Engineer: The surface this binder covers lies near the N terminus of Cys-tRNA(Pro)/Cys-tRNA(Cys) deacylase: an exposed strand, with nearby loops and helices.

The target sequence is: MKIQKTNAMRILDSKQLSYEVLSYAHGKEAVAGLDVAKQLEENPEQVFKTLVTVANTKEYIVFVIPVAHELHLKKCAKAAGVKSVEMIHVKDINKITGYVRGGCSPIGMKKQFRTFVHESCTGHPTIMFSGGKIGVQIKMQPDELLKLIHAETADLISEA

The starting 64-residue minibinder is: QEIEAERRRLSEDRVVFIIRIRRKNRSGQPIFREFVFYFPARGMSDEELRRRLAALARAALARR

Backbone model:
Amino acid sequence: MKIQKTNAMRILDSKQLSYEVLSYAHGKEAVAGLDVAKQLEENPEQVFKTLVTVANTKEYIVFVIPVAHELHLKKCAKAAGVKSVEMIHVKDINKITGYVRGGCSPIGMKKQFRTFVHESCTGHPTIMFSGGKIGVQIKMQPDELLKLIHAETADLISEA
Amino acid sequence: QEIEAERRRLSEDRVVFIIRIRRKNRSGQPIFREFVFYFPARGMSDEELRRRLAALARAALARR
């Protein structure tokens, strides 16, 4: 049995970057990030979600944070050097990124967007995130991800 | 739990190992895992490559 390659996986293969891909059973709808971590038996602090915002400048900016946490919008705006950011509407995810809701990978969006990954990522040997399709996750070294997608790290999350 | 492994030489200097594992989580639901390892192979014998693949496969299986 074999996982069909996504655009994210094709990019990793083209760069000869090592990764793990995980596939799990799912219904028609996306599984919440904490449930993905539970189903795959992964530490939820190592599982990251990809969130797309729009700044006051009308620029789209991508934030990648652990699934158990929420964006702190003021910290995000500060990290990006803008006055404010807001979540885009879910109906716009496909048009903006080329991915579907619940399958949005930080790798291989149809345009290159400024991307920030929450700084805790470097505290783990690998992190896991969407492979670009519901039911598919990619796991790889965070430093390799940061270089690949030209991302910066910053403190992006609300306190518990 | 089922495991498959293959190796493929990409060039004189590069090899890819692919390790596929099929298992079930605590709730009995299937999980499929595929590891794709790219690494340098310059000057490595076929025996050393086999040994490295076996070690990577064991490490992948030990992961829980």

Analyst: Every structure and binding outcome here is computed, and none is measured. The binder's third strand pairs with the target's, joining binder Phe32, Glu34 and Val36 by backbone hydrogen bonds to target Ser23, Val21 and Tyr19. Mutations are always in the binder, and each mutant is built on and compared with the running best.

Engineer: Binder Arg26 hydrogen-bonds through its backbone to target Glu41, and Phe35 rests on target Glu20. Tyr38 hydrogen-bonds to target Asp13 and Ser18 and lies against Asp13, Gln16 and Leu17. Do Arg26Tyr, Phe35Leu and Tyr38His leave binding intact?

Analyst: Yes, predicted binding is essentially untouched, so the starting design stays. Those contacts survive, though a few others fade, and Tyr26 reaches target Lys38. Histidine, another polar ring, plausibly does tyrosine's job.

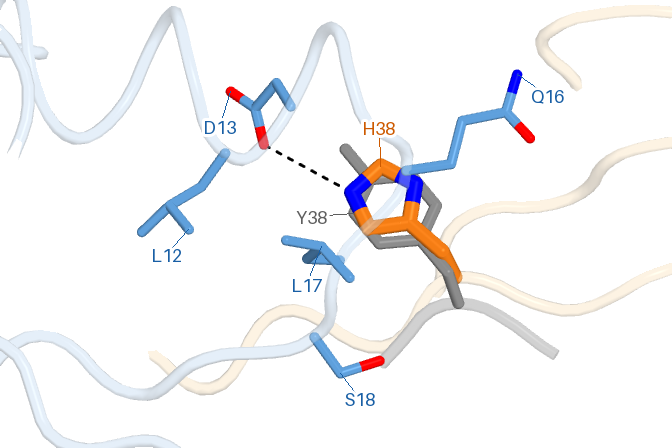
Tyr38His beside target Asp13, Gln16, Leu17 and Ser18, with the old side chain gray, the new one orange and target residues blue. In every panel, a dashed line is a polar contact in that particular model; the description keeps to bonds found in a majority of the models.

Engineer: Binder Arg23 forms a salt bridge with target Glu41. Phe32, besides pairing, covers target Met1, Lys2 and Ile3. Is it true that Arg23Tyr with Phe32Leu would leave binding unaffected?

Analyst: No, predicted binding rises, and this becomes the running best. Tyr23 only grazes target Leu22 and Glu41. Leu32 keeps the pairing, Lys2 and Ile3, while binder Ile31 gains target Tyr24. A smaller hydrophobic side chain may let the strand settle, but neither mutation is tested alone.

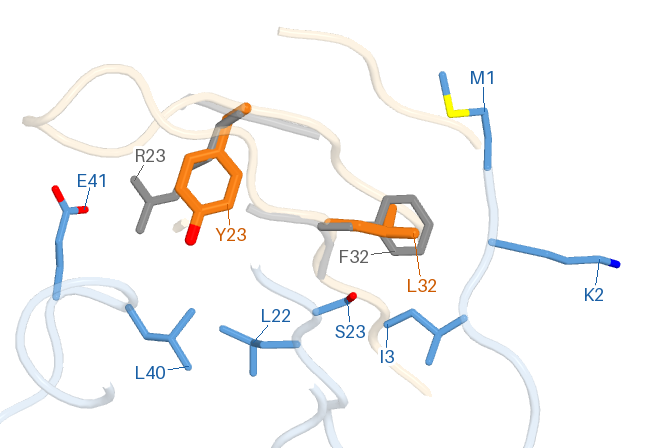
Phe32Leu and Arg23Tyr with target Met1, Lys2, Ile3, Leu22, Ser23 and Glu41.

Engineer: Binder Gln29 brushes target Gln39, Phe37 brushes target Ser18, and Tyr38 bonds to target Asp13. Is binding diminished in the Gln29Glu, Phe37Asn, Tyr38Phe mutant?

Analyst: No, it is predicted to be undiminished, and the running best stands. Glu29 hydrogen-bonds to Gln39, and Asn37 remains marginal. Phe38 loses the Asp13 bond but keeps its packing, suggesting the ring matters more than the hydroxyl.

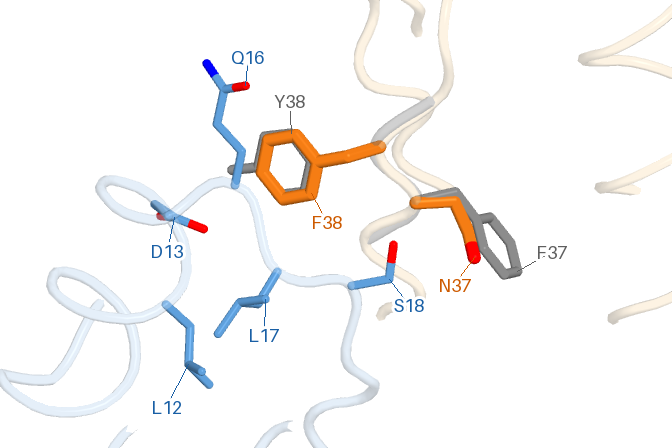
Tyr38Phe and Phe37Asn near target Asp13, Gln16, Leu17 and Ser18.

Engineer: Binder Arg7 has no steady contact, Gln29 skims target Gln39, and Phe35 leans on target Glu20. Are Arg7Leu, Gln29Glu and Phe35Ala deleterious?

Analyst: No, they are neutral in the prediction and are not kept. Leu7 and Glu29 contribute little contact. Even alanine reaches Glu20, so position 35 apparently needs no bulk.

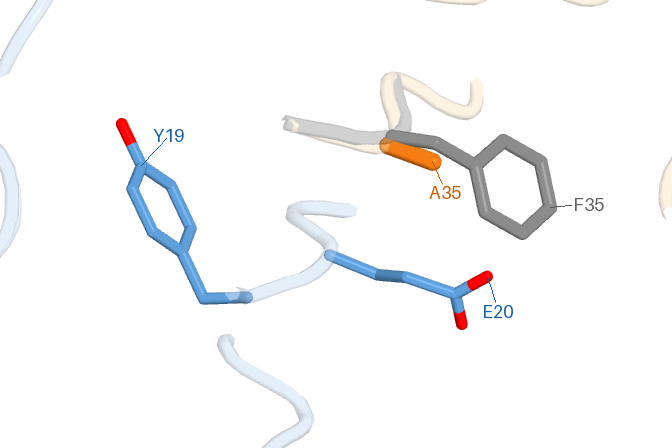
Phe35Ala beside target Tyr19 and Glu20.

Engineer: Binder Arg20 lies against target Lys2, despite their like charges, and Tyr38 covers the target's Asp13 patch. With Arg20Trp and Tyr38Val, should we expect improvement?

Analyst: No, expect a decline. Trp20 sits against target Met1 and Lys2. Val38 retains Gln16, Leu17 and Ser18 but no longer reaches Asp13. Losing the ring may hurt, although tryptophan could equally be responsible.

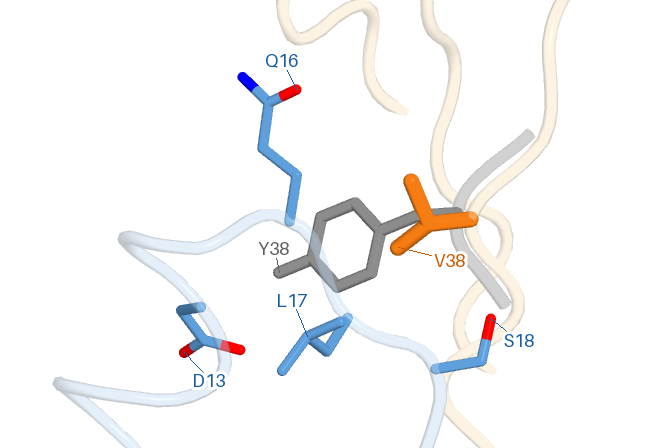
Tyr38Val with target Asp13, Gln16, Leu17 and Ser18.

Engineer: Binder Arg20 touches target Lys2, Pro30 skims target Ser23 through Ala25, and Glu34 pairs with target Val21. Evaluate Arg20Tyr, Pro30Phe and Glu34Asn: better, worse or equivalent?

Analyst: A far worse binder, by prediction. The strand slips along the target: Phe30 now pairs with Ser23, Asn34 pairs with Tyr19, and Tyr20 bonds to target Lys5 and Asp13. Asparagine's weak preference for strands and proline's replacement by a backbone hydrogen-bond donor might encourage this shifted register.

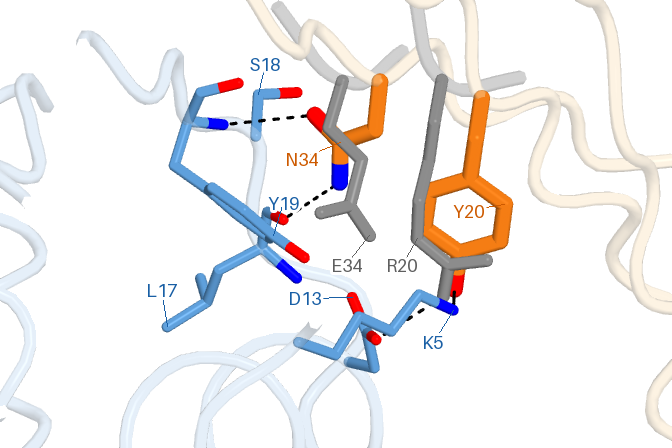
Glu34Asn and Arg20Tyr near target Lys5, Asp13, Leu17 and Tyr19, with the old binder laid onto the new pose.

Engineer: In the running best, binder Arg26 has both a salt bridge and a backbone bond to target Glu41. Leu10 grazes target Gln16, and Phe37 grazes Ser18. Do Leu10Pro, Arg26Phe and Phe37Met leave binding intact?

Analyst: Yes, modelled binding is about the same, and nothing carries forward. Phe26 keeps the backbone bond and lies against target Lys38 and Glu41, perhaps offsetting the lost salt bridge. Pro10 and Met37 stay peripheral, and binder Tyr38 loses Asp13.

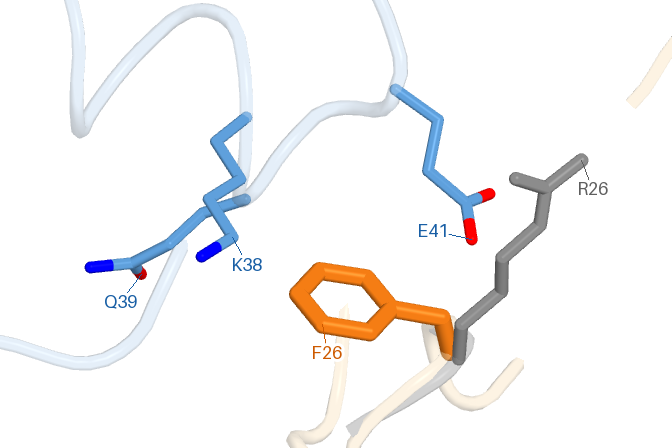
Arg26Phe with target Lys38, Gln39 and Glu41.

Engineer: Binder Ile3 has no stable contact, and Pro30 hardly meets target Ser23 through Ala25. Would Ile3Val with Pro30Ile leave binding unaffected?

Analyst: Yes, essentially unaffected in the prediction, so the running best holds. Val3 just reaches target Met1, and Ile30 is as marginal as proline. Both probably lie too far out to matter much.

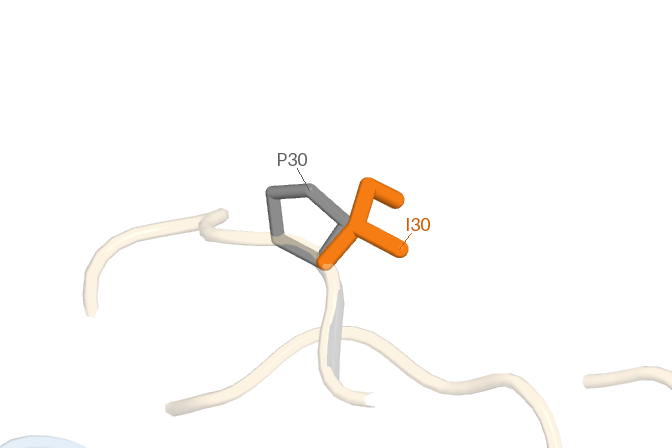
Pro30Ile, with no target residue close enough to draw.

Engineer: Binder Pro30 skims that same stretch, and Glu34 pairs with and rests on target Val21. Is binding diminished with Pro30Tyr and Glu34Gln?

Analyst: No, computed binding is undiminished, though no better. Tyr30 adds little, and Gln34 preserves the Val21 contacts. Position 34 seems not to need a charge, and a ring at 30 need not shift the register.

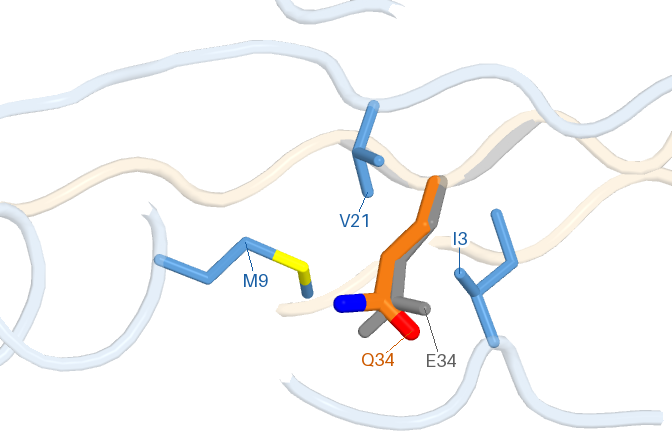
Glu34Gln near target Ile3, Met9 and Val21.

Engineer: Binder Leu10 and Gln29 lightly touch target Gln16 and Gln39, respectively. Are Leu10Ile and Gln29His deleterious?

Analyst: No, they are predicted to be neutral and are set aside. Both contacts stay faint, as fits positions on the rim.

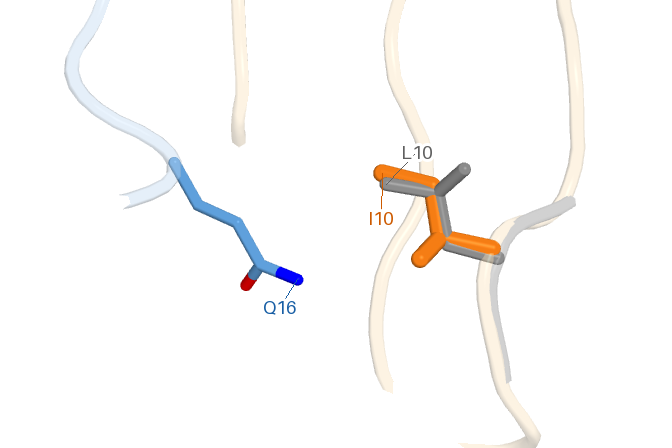
Leu10Ile beside target Gln16.

Engineer: Binder Arg14 hydrogen-bonds to target Gln16, Arg20 meets target Lys2, and Phe35 meets target Glu20. Should Arg14Gly, Arg20Trp and Phe35Ile improve the binder?

Analyst: No, expect weaker binding. Gly14 loses Gln16, while Trp20 and Ile35 keep their partners. Glycine may loosen the strand, but Arg20Trp has now appeared in two declines, which makes it suspect too.

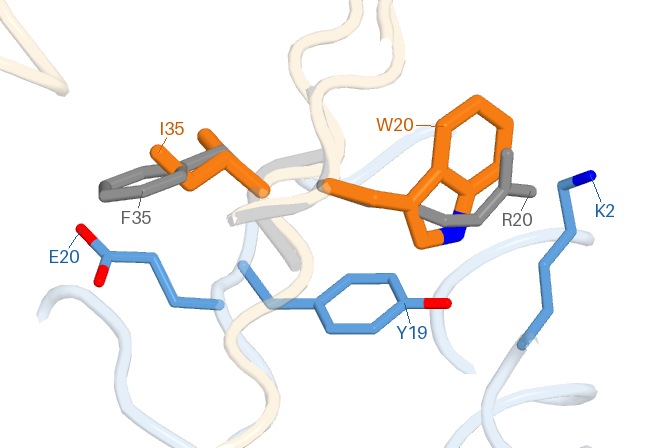
Phe35Ile and Arg20Trp with target Lys2, Tyr19 and Glu20.

Engineer: Binder Pro30 grazes target Ser23 through Ala25, Phe37 grazes Ser18, and Phe39 has no lasting contact. Evaluate Pro30Ile, Phe37Asn and Phe39Ile: better, worse or equivalent?

Analyst: A better binder in the prediction, and the new running best. The new side chains add no contact themselves. Elsewhere, binder Glu2, Glu4 and Arg20 gain target Met1, while Leu32 loses target Lys2 and Arg14 loses a bond to Gln16. The contacts don't clearly explain the gain. Pro30Ile and Phe37Asn appeared in neutral mutants, but that doesn't isolate Phe39Ile.

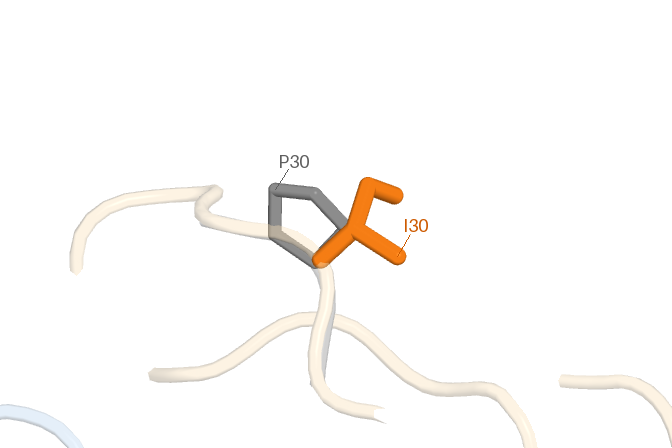
Pro30Ile, with no target residue near enough to be shown.

Engineer: Binder Asn25 hydrogen-bonds to the backbone of target Gln39, Phe35 rests on target Glu20, and Tyr38 bonds to target Asp13. Do Asn25Phe, Phe35Tyr and Tyr38Glu leave binding intact?

Analyst: No, they severely impair predicted binding, and no reliable bound structure emerges. Glutamate would put a negative charge beside Asp13, and phenylalanine cannot make asparagine's side-chain bond. Either could contribute.

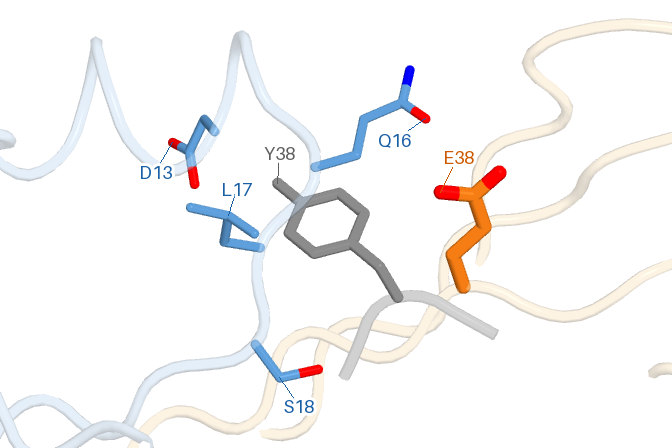
Tyr38Glu with target Asp13, Gln16, Leu17 and Ser18.

Engineer: Binder Leu10 and Arg14 now only brush target Gln16, while Leu32 nestles against target Met1 and Ile3. Would Leu10Lys, Arg14Asn and Leu32Glu leave binding unaffected?

Analyst: No, predicted binding drops. Lys10 stays marginal, and Asn14 gains a hydrogen bond to Gln16. Glu32 keeps Ile3 and the Ser23 pairing but loses Met1, as does binder Glu4. A carboxylate probably suits this greasy spot poorly.

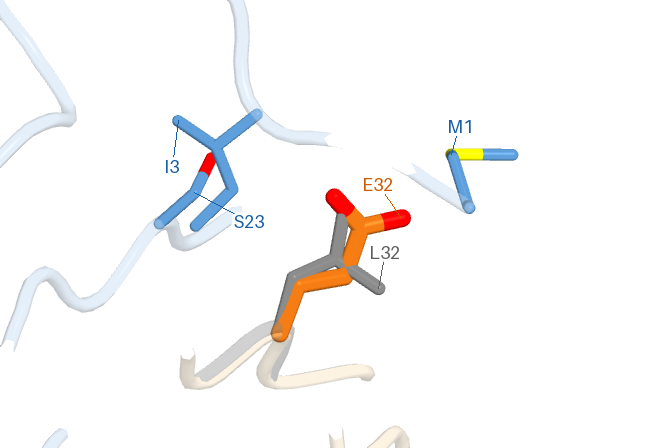
Leu32Glu beside target Met1, Ile3 and Ser23.

Engineer: Binder Arg20 lies against target Met1 and Lys2, and Arg22 against Met1. Is binding diminished with Arg20Asp and Arg22Val?

Analyst: Yes, greatly diminished in the prediction, with no dependable placement of the binder. Aspartate might seem a natural partner for lysine, but both replacements are short. The arginines' long carbon chains may matter for covering the target's N terminus.

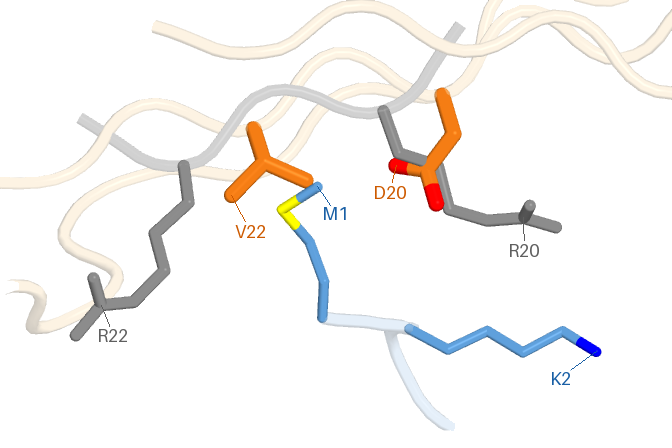
Arg20Asp and Arg22Val near target Met1 and Lys2, with the mutant laid onto the earlier design's pose.

Engineer: Binder Glu4 touches target Met1, Ile31 sits on target Tyr24 and Leu40, and Leu32 on target Met1 and Ile3. Are Glu4Leu, Ile31Leu and Leu32Ile deleterious?

Analyst: Yes, they are predicted to be deleterious. Leu31 and Ile32 keep the same partners, but Leu4 leaves Met1, and binder Glu34 loses target Ile3. Side-chain branching may affect the fit, though the loss at position 4 could also explain it.

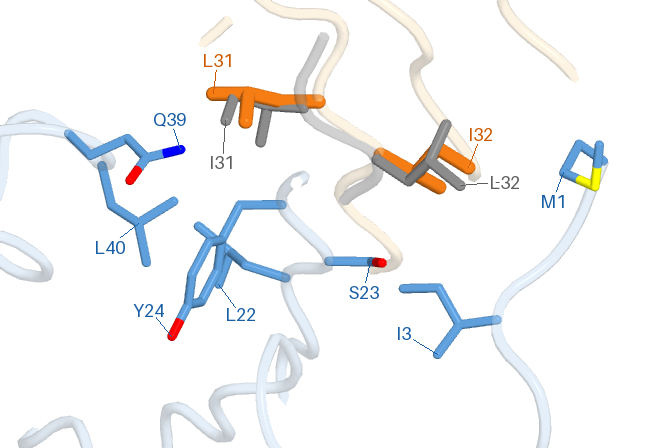
Leu32Ile and Ile31Leu with target Met1, Ile3, Ser23, Tyr24 and Leu40.

Engineer: Binder Ile21 scarcely meets target Met1, and Arg26 has its salt bridge and backbone bond to target Glu41. Should we expect improvement from Ile21Leu and Arg26Val?

Analyst: No, expect no meaningful change, and the running best remains. Leu21 stays marginal. Val26 keeps only the backbone bond, as every replacement there has preserved it, so the salt bridge looks dispensable.

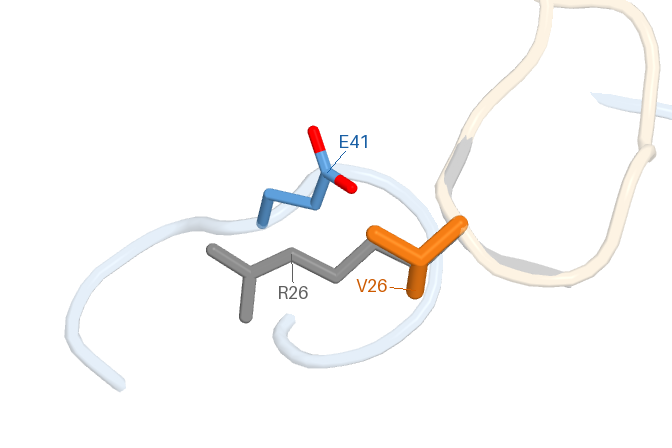
Arg26Val beside target Glu41.

Engineer: Binder Gln29 rests on target Gln39, and Asn37 grazes target Ser18. Evaluate Gln29Phe with Asn37Asp: better, worse or equivalent?

Analyst: Equivalent, as modelled, so it is not adopted. Phe29 stays on Gln39, Asp37 hydrogen-bonds to Ser18, and binder Asn25 and Ser27 engage target Glu41. However, binder Ile31 loses target Tyr24 and Leu40, so gains and losses may cancel.

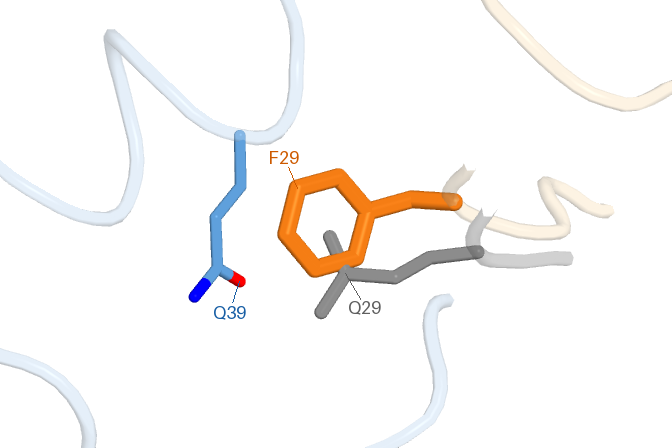
Gln29Phe beside target Gln39.

Engineer: Which design is best overall, and what does this target want?

Analyst: The best carries Arg23Tyr, Phe32Leu, Pro30Ile, Phe37Asn and Phe39Ile. It is predicted to bind better than the start, with a confidently modelled interface.

Its sequence is: QEIEAERRRLSEDRVVFIIRIRYKNRSGQIILREFVNYIPARGMSDEELRRRLAALARAALARR

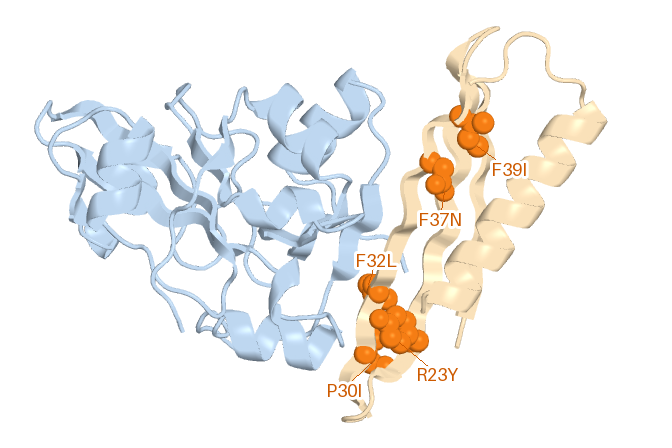
The whole final complex, with the target pale blue, the binder pale orange and side chains that differ from the start as orange spheres.

Analyst: The predictions favor a strand held in register, with binder positions 32, 34 and 36 paired to target Ser23, Val21 and Tyr19. They favor leucine at 32 against target Met1 and Ile3, isoleucine at 31 against Tyr24 and Leu40, and glutamate or glutamine at 34. Position 38 suits a ring, whether tyrosine, phenylalanine or histidine, over target Asp13, Gln16 and Leu17.

Long side chains over the target's N terminus also look useful. Every mutant replacing binder Arg20 has weaker predicted binding, so keep it, along with Arg22. Binder Asn25 and the salt bridge from binder Arg33 to target Glu20 are worth retaining, though the latter is untested. Positions 10, 26, 29, 30, 35 and 37 accept varied side chains.

The predictions argue against acidic residues at 20, 32 or 38, shortening 38 to valine, and changes that shift the strand register. Because the mutations come in groups, these position-by-position preferences remain inferences.